# Refining a minibinder against ribosomal protein S18-alanine N-acetyltransferase

The starting design is a 74-residue minibinder that rests two of its helices against ribosomal protein S18-alanine N-acetyltransferase from Micrococcales. All structures and binding effects described here are predicted by computation, and none has been measured in a laboratory.

Target sequence: MTADTGPGARDDRTGSVVPGRSGGSGRSVRALADADVPRLVELERELFGAGAWSAAMLRDELAAPGRWYVGVDGDVEGEGAGDDGADAGARADVGGSGSELVAYAGLWFDGDTATVMTLGVARRAQRRGLGGVLLEALVARARELGADALLLEVRVDNDPAIALYRRAGFEVLGRRRRYYQPEDVDAFTMRLVLGPSAATYPGHHG

Starting design: RRRKFPGRRLNASEFFRFLLERADDIDEAYRELPAHYGEVYREADPEERESVLADYVRNLKMLNNYAAYLAERR

This is the structural model for those sequences.
């Protein structure tokens, strides 16, 4: 369900948007901080391979002006010891430790326009609507900041993400050839228009 | 001295990393950015050109913000 995840999300999410969680029980969106960087590095490597951001880039992004980075915690992955759980998980009770970051996103606002810098959902947490939850959070933040538009890039072969973005009102602005390397995959640039150009000209017919 | 951009278009975060590596000579980035995107634009098909220009504008805004950031920290 994430924009940047090529595999894994396509089948369960075809044609439907999972309703956003409310109430905040274990699925609330929270701000990210330096303490999250080690886990973010793991997620970046899992999701983006050669394109993953380094720990240094993540720290710089979290500290740079105009950035807003958020995430969603989910249950710790304890399935590897499920059937052997009597031995390896003898002391583990409820999922071992509660929660860990499983999805994250960030935007950059330059004073006029916002850009989705990243959006990722751990493979095991995909197909649960978390990409949509994070996208809604980024859109809401961009509107709160007064951005004219929200921009992103997405692989042209990421049909679930493209569908999610189109449902949110994003439209393709253009196509970039051979954008993602080394896979040599094209990208779409997509844009969600948010408003100040229309607000600046509020006439009944424009 | 001449420092090259990486061999492909960069998203805003990757471009910011490129700028961090040039903190001591930000004027070099101001010379290289339009030269690099001029090359990208010339090679782009018509359907790519709006996207190329949007990428250029975004990265130029990032460069401006970073230059202001550096000026405040000196």
């Amino acid at each position: 369900m994430t924009a940047d995840t090529g595999p894994g999300a396509r089948d369960d999410r075809t044609g439907s948007v999972v309703p956003g969680r409310s109430g905040g029980s274990g699925r609330s969106v929270r701000a990210l901080a330096d303490a999250d960087v080690p886990r973010l590095v793991e997620l970046e490597r899992e999701l983006f391979g050669a394109g993953a951001w380094s720990a240094a880039m993540l720290r710089d992004e979290l500290a740079a002006p105009g950035r807003w980075y958020v995430g969603v915690d989910g249950d710790v992955e304890g399935e590897g010891a499920g059937d052997d759980g009597a031995d390896a998980g003898a002391r583990a009770d409820v999922g071992g430790s509660g929660s860990e970051l499983v999805a994250y996103a960030g935007l950059w606002f330059d004073g006029d326009t916002a850009t989705v810098m990243t959006l990722g959902v751990a493979r095991r947490a995909q197909r649960r609507g978390l990409g949509g939850v994070l996208l809604e959070a980024l859109v809401a933040r961009a509107r709160e900041l007064g951005a004219d538009a929200l921009l992103l890039e997405v692989r042209v072969d990421n049909d679930p993400a493209i569908a999610l973005y189109r449902r949110a009102g994003f439209e393709v602005l253009g196509r970039r050839r051979r954008y993602y390397q080394p896979e040599d995959v094209d990208a779409f640039t997509m844009r969600l228009v948010l408003g100040p150009s229309a607000a600046t000209y509020p006439g009944h017919h424009g | 001295r001449r420092r090259k951009f990486p061999g492909r278009r960069l998203n805003a975060s990757e471009f910011f990393r490129f700028l961090l590596e040039r903190a001591d000579d930000i004027d070099e980035a101001y010379r290289e950015l339009p030269a690099h995107y001029g090359e990208v634009y010339r090679e782009a098909d018509p359907e790519e050109r709006e996207s190329v220009l949007a990428d250029y504008v975004r990265n130029l805004k990032m460069l401006n913000n970073y230059a202001a950031y550096l000026a405040e920290r000196r």

Along the binder's first helix, Ala12 meets target Met117, Ser13 lies against target Trp53, Arg17 rests on target Met57, and Phe16 and Leu20 cover target Asp60. In the preceding loop, binder Arg9 touches target Tyr179 and the similarly charged Arg176.

The binder's third helix supplies salt bridges, from Asp55 to target Arg176, Arg58 to target Glu153, and Lys61 to target Asp110. Binder Arg58, Lys61 and Met62 gather around target Trp108, while binder Tyr69 leans on target Pro65.

Each round tests one replacement against the baseline, meaning the best design so far.

## Round 1: E50H

With E50H, predicted binding is weakened relative to the baseline. Binder Glu50, in the third helix, has no lasting contact with the target, yet the histidine variant cannot be placed reliably. The contacts do not explain the loss. Glu50 stays.

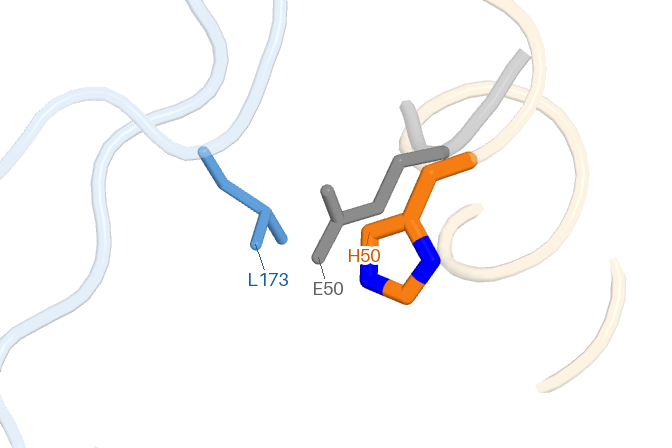
E50H laid onto the earlier design's pose, with the old side chain in gray, the new one in orange and target Leu173 in blue. Throughout, dashed lines are the polar contacts of just the one model drawn; the text follows the consensus of the predictions, so the two can differ.

## Round 2: K61S

Introduced into this binder, K61S is a predicted setback for binding. Binder Lys61 lies against target Trp108 and forms a salt bridge with target Asp110. Lysine suits such a spot because its hydrocarbon stem can cover a ring while its charged tip reaches an acid. Serine is short and neutral, so it probably loses both roles, although the variant's pose is too uncertain to show this. Lys61 is retained.

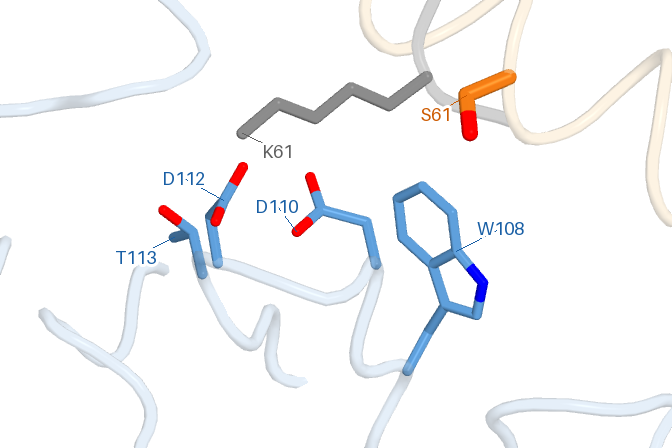
K61S beside target Trp108, Asp110, Asp112 and Thr113.

## Round 3: L20R

The L20R variant is predicted to bind the target better. In the binder's first helix, Leu20 touches target Asp60 but cannot pair with its charge. Arginine keeps that contact, adds a salt bridge to the same residue and extends to target Ala56. The gain could come from the charge pairing, from wider coverage of this target helix, or from both. L20R enters the baseline.

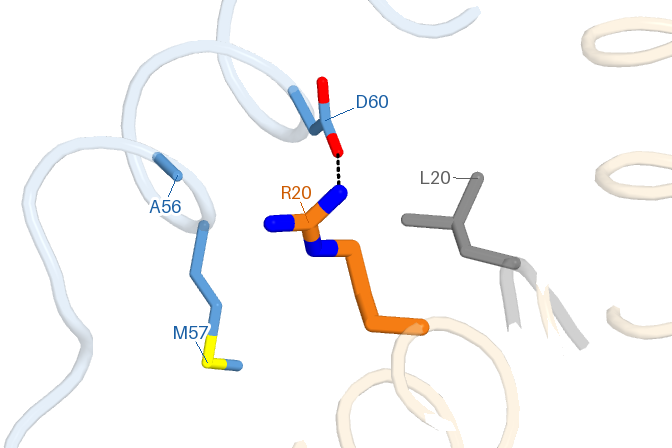
L20R with target Ala56, Met57 and Asp60.

## Round 4: Y69W

Modelling Y69W suggests poorer binding to the target. In the baseline, Tyr69 of the binder's third helix rests on target Pro65 and hydrogen-bonds to target Asp60. Tryptophan preserves the proline contact but loses the bond. The binder also moves, so that its Arg17 loses hydrogen bonds to the backbone of target Gly51 and Ala52, and its Arg20 leaves target Ala56. A larger ring apparently cannot make up for the tyrosine hydroxyl, and Tyr69 stays.

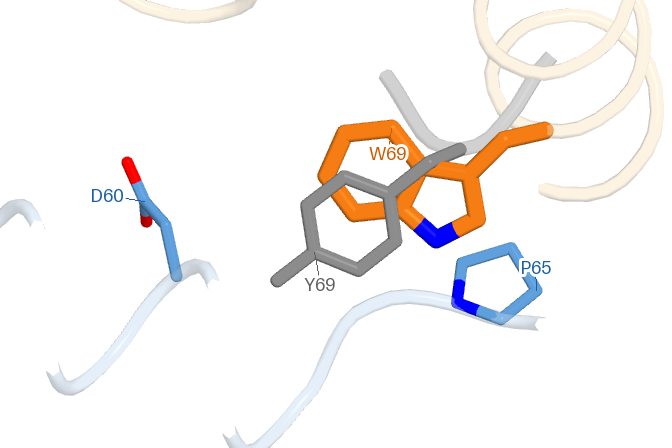
Y69W near target Asp60 and Pro65.

## Round 5: R22Y

Variant R22Y, modelled against the target, shows essentially no change in affinity. Neither arginine nor tyrosine steadily engages the target from this first-helix position, which may be why the difference matters so little. Binder Arg17 loses its hydrogen bond to the backbone of target Ala52 at no evident cost. The replacement is not carried forward.

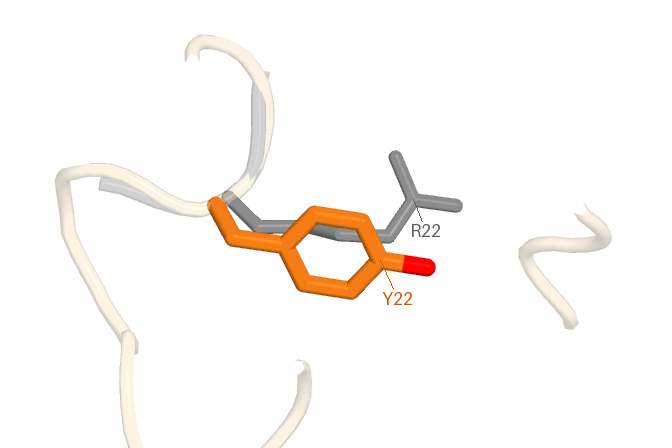
R22Y, with no target residue close enough to be drawn.

## Round 6: L10V

Following L10V, this binder is expected to bind the target less tightly. Binder Leu10, in the loop before the first helix, only grazes target Arg176 and Tyr179, and valine brushes Tyr179 alone. The pose changes too, separating binder Arg17 from the backbone of target Gly51 and Ala52, and binder Arg20 from target Ala56. Leucine may therefore help position the helix despite contributing little contact itself. Leu10 is kept.

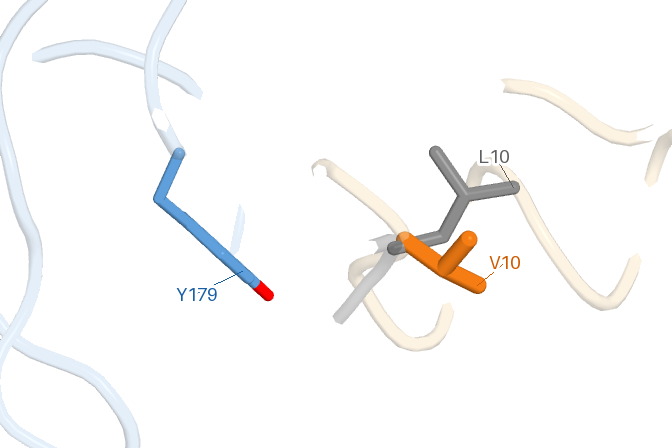
L10V next to target Tyr179.

## Round 7: A12S

For A12S, the computed call is weaker binding than the baseline. Binder Ala12, early in the first helix, sets its methyl group against target Met117. The serine variant has no dependable placement, so its contacts are unknown. One plausible reason for the loss is that a hydroxyl must shed water to sit against methionine and gets little in return. Ala12 remains.

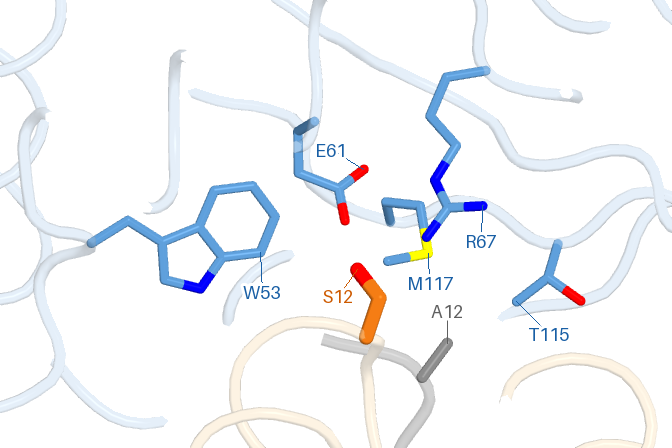
A12S laid onto the earlier design's pose, among target Trp53, Glu61, Arg67, Thr115 and Met117.

## Round 8: S13I

Placed in this binder, S13I is a setback for predicted binding. Ser13 of the binder's first helix touches target Trp53 and the target's own Arg13. With isoleucine, the model does not settle on a convincing arrangement. A nonpolar side chain that branches close to the backbone may fit poorly here, though no contacts are available to confirm it. The baseline is unchanged.

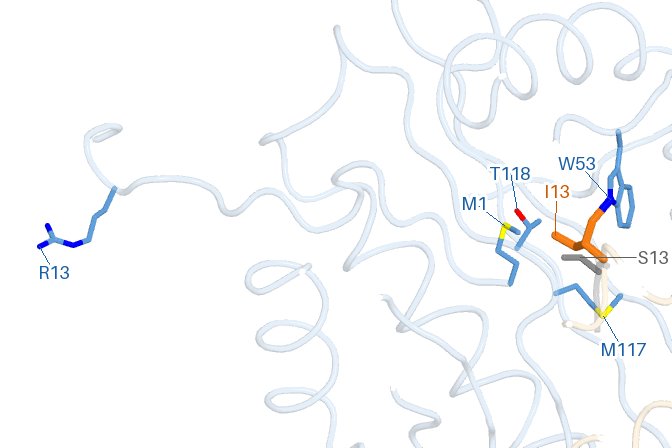
S13I with target Met1, Arg13, Trp53, Met117 and Thr118.

## Round 9: S13Q

The S13Q variant binds the target worse, according to the prediction. Glutamine offers a longer, flexible, polar side chain where binder Ser13 meets target Trp53, but the pose is again uncertain. Added length and hydrogen-bonding groups do not seem sufficient at this position, and the replacement is dropped.

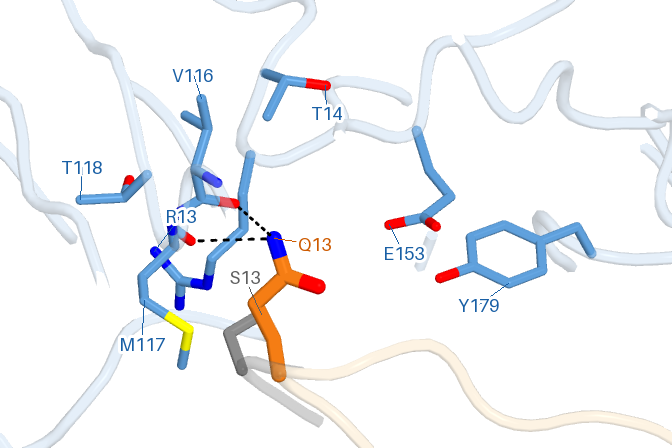
S13Q with target residues including Met117, Thr118, Glu153 and Tyr179.

## Round 10: N11V

Modelling N11V suggests roughly unchanged binding to the target. Asn11, in the binder's loop, lies against target Tyr179 and hydrogen-bonds to it through both backbone and side chain. Valine gives up those bonds but still touches Tyr179 and adds contact with target Glu153. The extra packing may offset the lost polar interactions. With nothing gained, Asn11 stays.

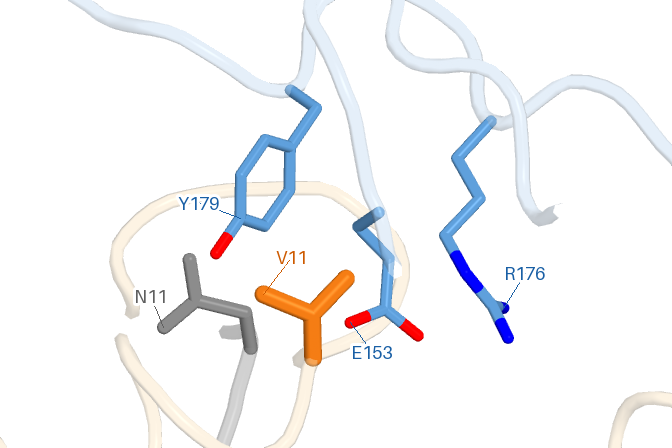
N11V beside target Glu153, Arg176 and Tyr179.

## Round 11: R58W

Variant R58W shows a large loss in computed affinity. From the third helix, binder Arg58 lies against target Trp108 and forms a salt bridge with target Glu153, despite the nearby positive charge of target Arg176. The tryptophan variant yields no trustworthy pose. Any relief from repulsion is probably outweighed by losing the salt bridge and having to fit a bulky, rigid ring. Arg58 is retained.

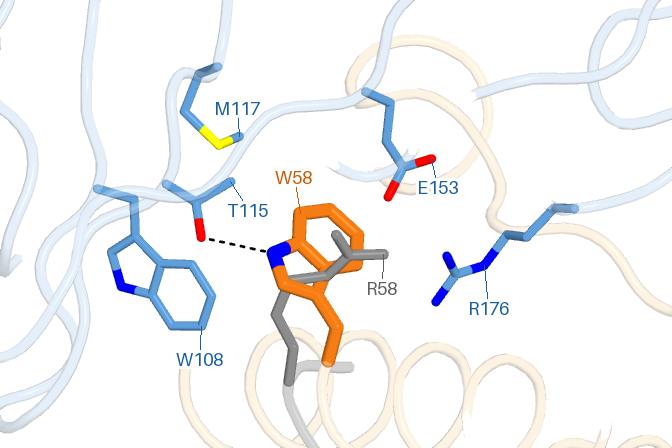
R58W among target Trp108, Thr115, Met117, Glu153 and Arg176.

## Round 12: K61H

Following K61H, this binder is predicted to hold the target less tightly. In the current baseline, binder Lys61 lies against target Trp108 and forms salt bridges with both Asp110 and Asp112 of the adjoining target loop. The histidine variant cannot be positioned with confidence. Like serine, histidine is shorter than lysine, and it is mostly uncharged at neutral pH, which suggests that reach and charge matter here. Lys61 stays.

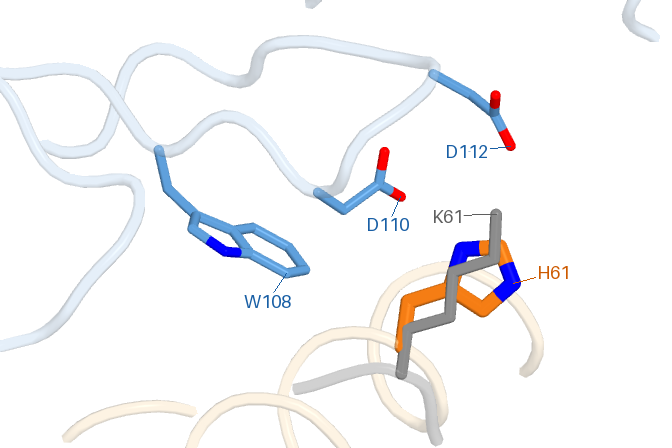
K61H with target Trp108, Asp110 and Asp112.

## Round 13: S13R

With S13R, predicted binding is greatly improved relative to the baseline. Binder Ser13 simply rests against target Trp53 and Arg13. The new arginine lies along target Phe48 and Trp53, forms a salt bridge with target Glu44, and hydrogen-bonds to target Thr118 and the backbone of target Gly51. Its own backbone also bonds to Trp53.

Arginine seems to match a site with aromatic walls and an acid within reach, offering a long stem and a positive, hydrogen-donating tip. Neither isoleucine nor glutamine has that combination. The binder resettles as well: its Tyr66 meets target Asp60, its Asn11 loses packing and a backbone bond with target Tyr179, and its Arg20 leaves target Ala56. S13R joins L20R in the baseline.

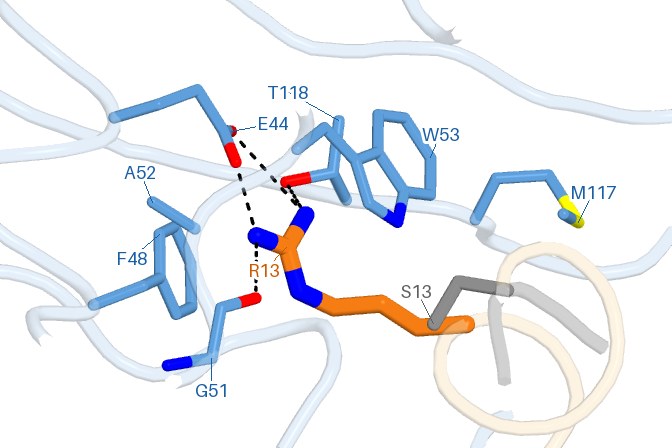
S13R with target Glu44, Phe48, Gly51, Ala52, Trp53, Met117 and Thr118.

## Round 14: R13L

Introduced into the new baseline, R13L is a major setback for predicted binding. Leucine touches target Trp53 and Met117 but loses the arginine's salt bridge, its hydrogen bonds and its contact with target Phe48. Binder Arg9 and Asn11 regain contact with target Tyr179, while hydrogen bonds disappear from binder Arg17, Asn65 and Tyr66 to target Ala52, Pro65 and Asp60, respectively. Nonpolar packing alone appears to be a poor substitute for the polar network. The binder keeps Arg13.

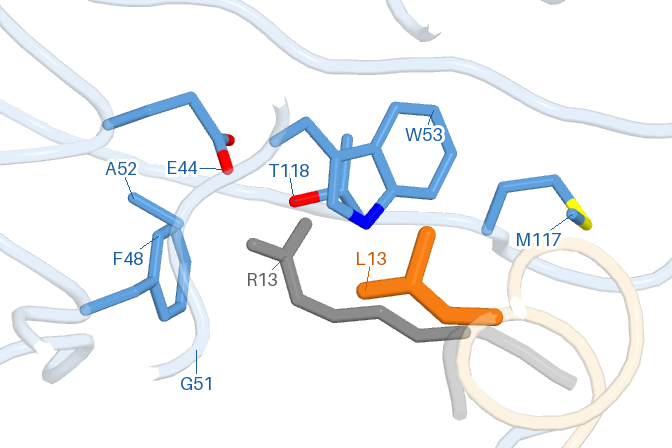
R13L with target residues including Glu44, Phe48, Trp53, Met117 and Thr118.

## Round 15: R20F

The R20F variant is expected to bind the target better. By now, binder Arg20 rests on target Met57 and forms a salt bridge with target Asp60. Phenylalanine gives up the charge pairing and spreads across target Ala56, Met57 and Asp60.

Both gains at this position widen contact with the same target helix, which suggests that coverage matters more than charge. The salt bridge may also be dispensable because target Asp60 has other polar partners, such as binder Tyr66. R20F is carried forward.

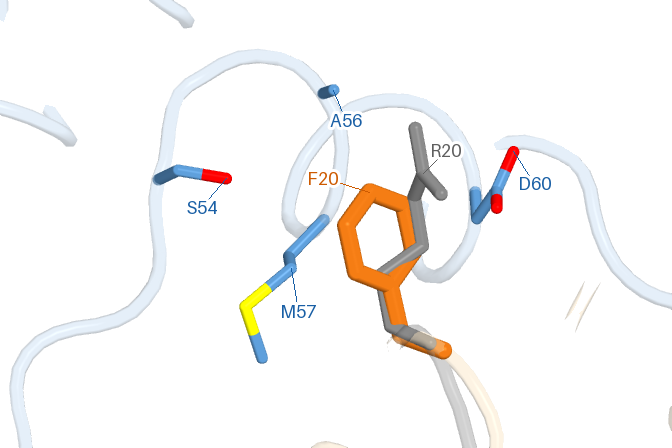
R20F beside target Ser54, Ala56, Met57 and Asp60.

## Round 16: K61H

Modelling K61H on this baseline suggests poorer binding to the target, as in round 12. This time the variant's contacts can be read. Binder His61 still touches target Trp108, but a hydrogen bond to target Asp110 takes the place of lysine's salt bridges to Asp110 and Asp112. This supports the inference that the acidic loop prefers a long, positively charged partner. Lys61 is kept.

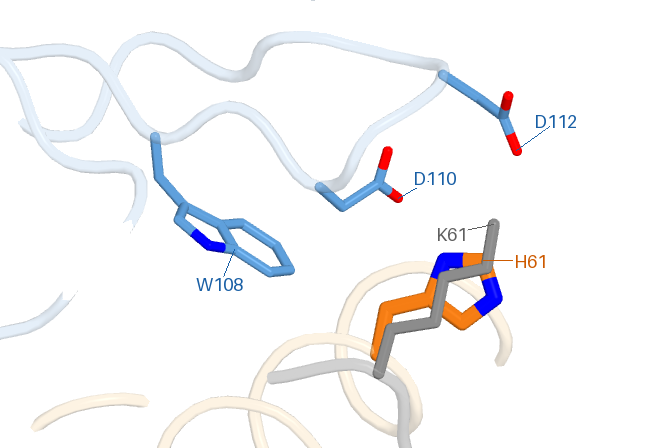
K61H near target Trp108, Asp110 and Asp112.

## The resulting design: S13R/L20F

The best design overall carries S13R/L20F, with position 20 reaching phenylalanine by way of arginine. It is predicted to bind far better than the starting design, and its interface is modelled with confidence.

Final design: RRRKFPGRRLNAREFFRFLFERADDIDEAYRELPAHYGEVYREADPEERESVLADYVRNLKMLNNYAAYLAERR

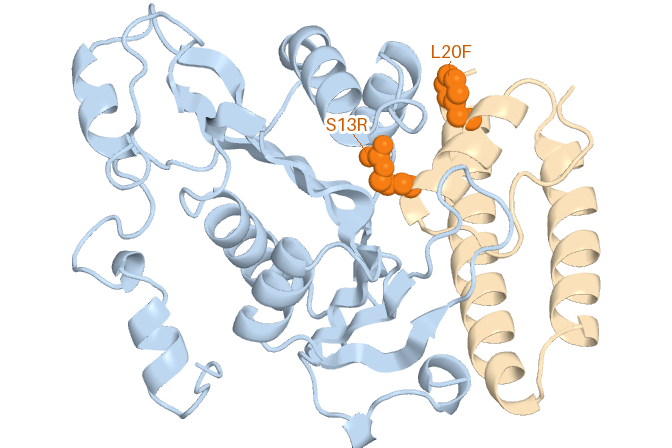
The whole final complex, with the target in pale blue, the binder in pale orange and the S13R/L20F side chains as orange spheres.

## What this target wants from a binder

On the binder's first helix, the predictions favor arginine at position 13 above all, where it joins aromatic packing on target Phe48 and Trp53 to a salt bridge with target Glu44. They favor phenylalanine at position 20, alongside binder Phe16, to cover the target helix around Met57 and Asp60. Small, nonpolar Ala12 suits target Met117, and binder Arg17 supplies hydrogen bonds to the backbone of target Gly51 and Ala52.

On the third helix, they favor long, positive side chains that cross target Trp108 to reach acids: Arg58 for target Glu153, and Lys61 for target Asp110 and Asp112. Tyrosine at position 69 provides a ring for target Pro65 and a hydroxyl for target Asp60, which binder Tyr66 and Arg73 also engage in the final model.

The predictions argue against removing the charge at binder positions 13, 58 or 61, adding a hydroxyl at 12, or trading tyrosine for tryptophan at 69. Positions 11 and 22 tolerate the replacements tried but gain nothing. Sparse contact is no guarantee that a residue can be changed freely, since both L10V and E50H weaken predicted binding.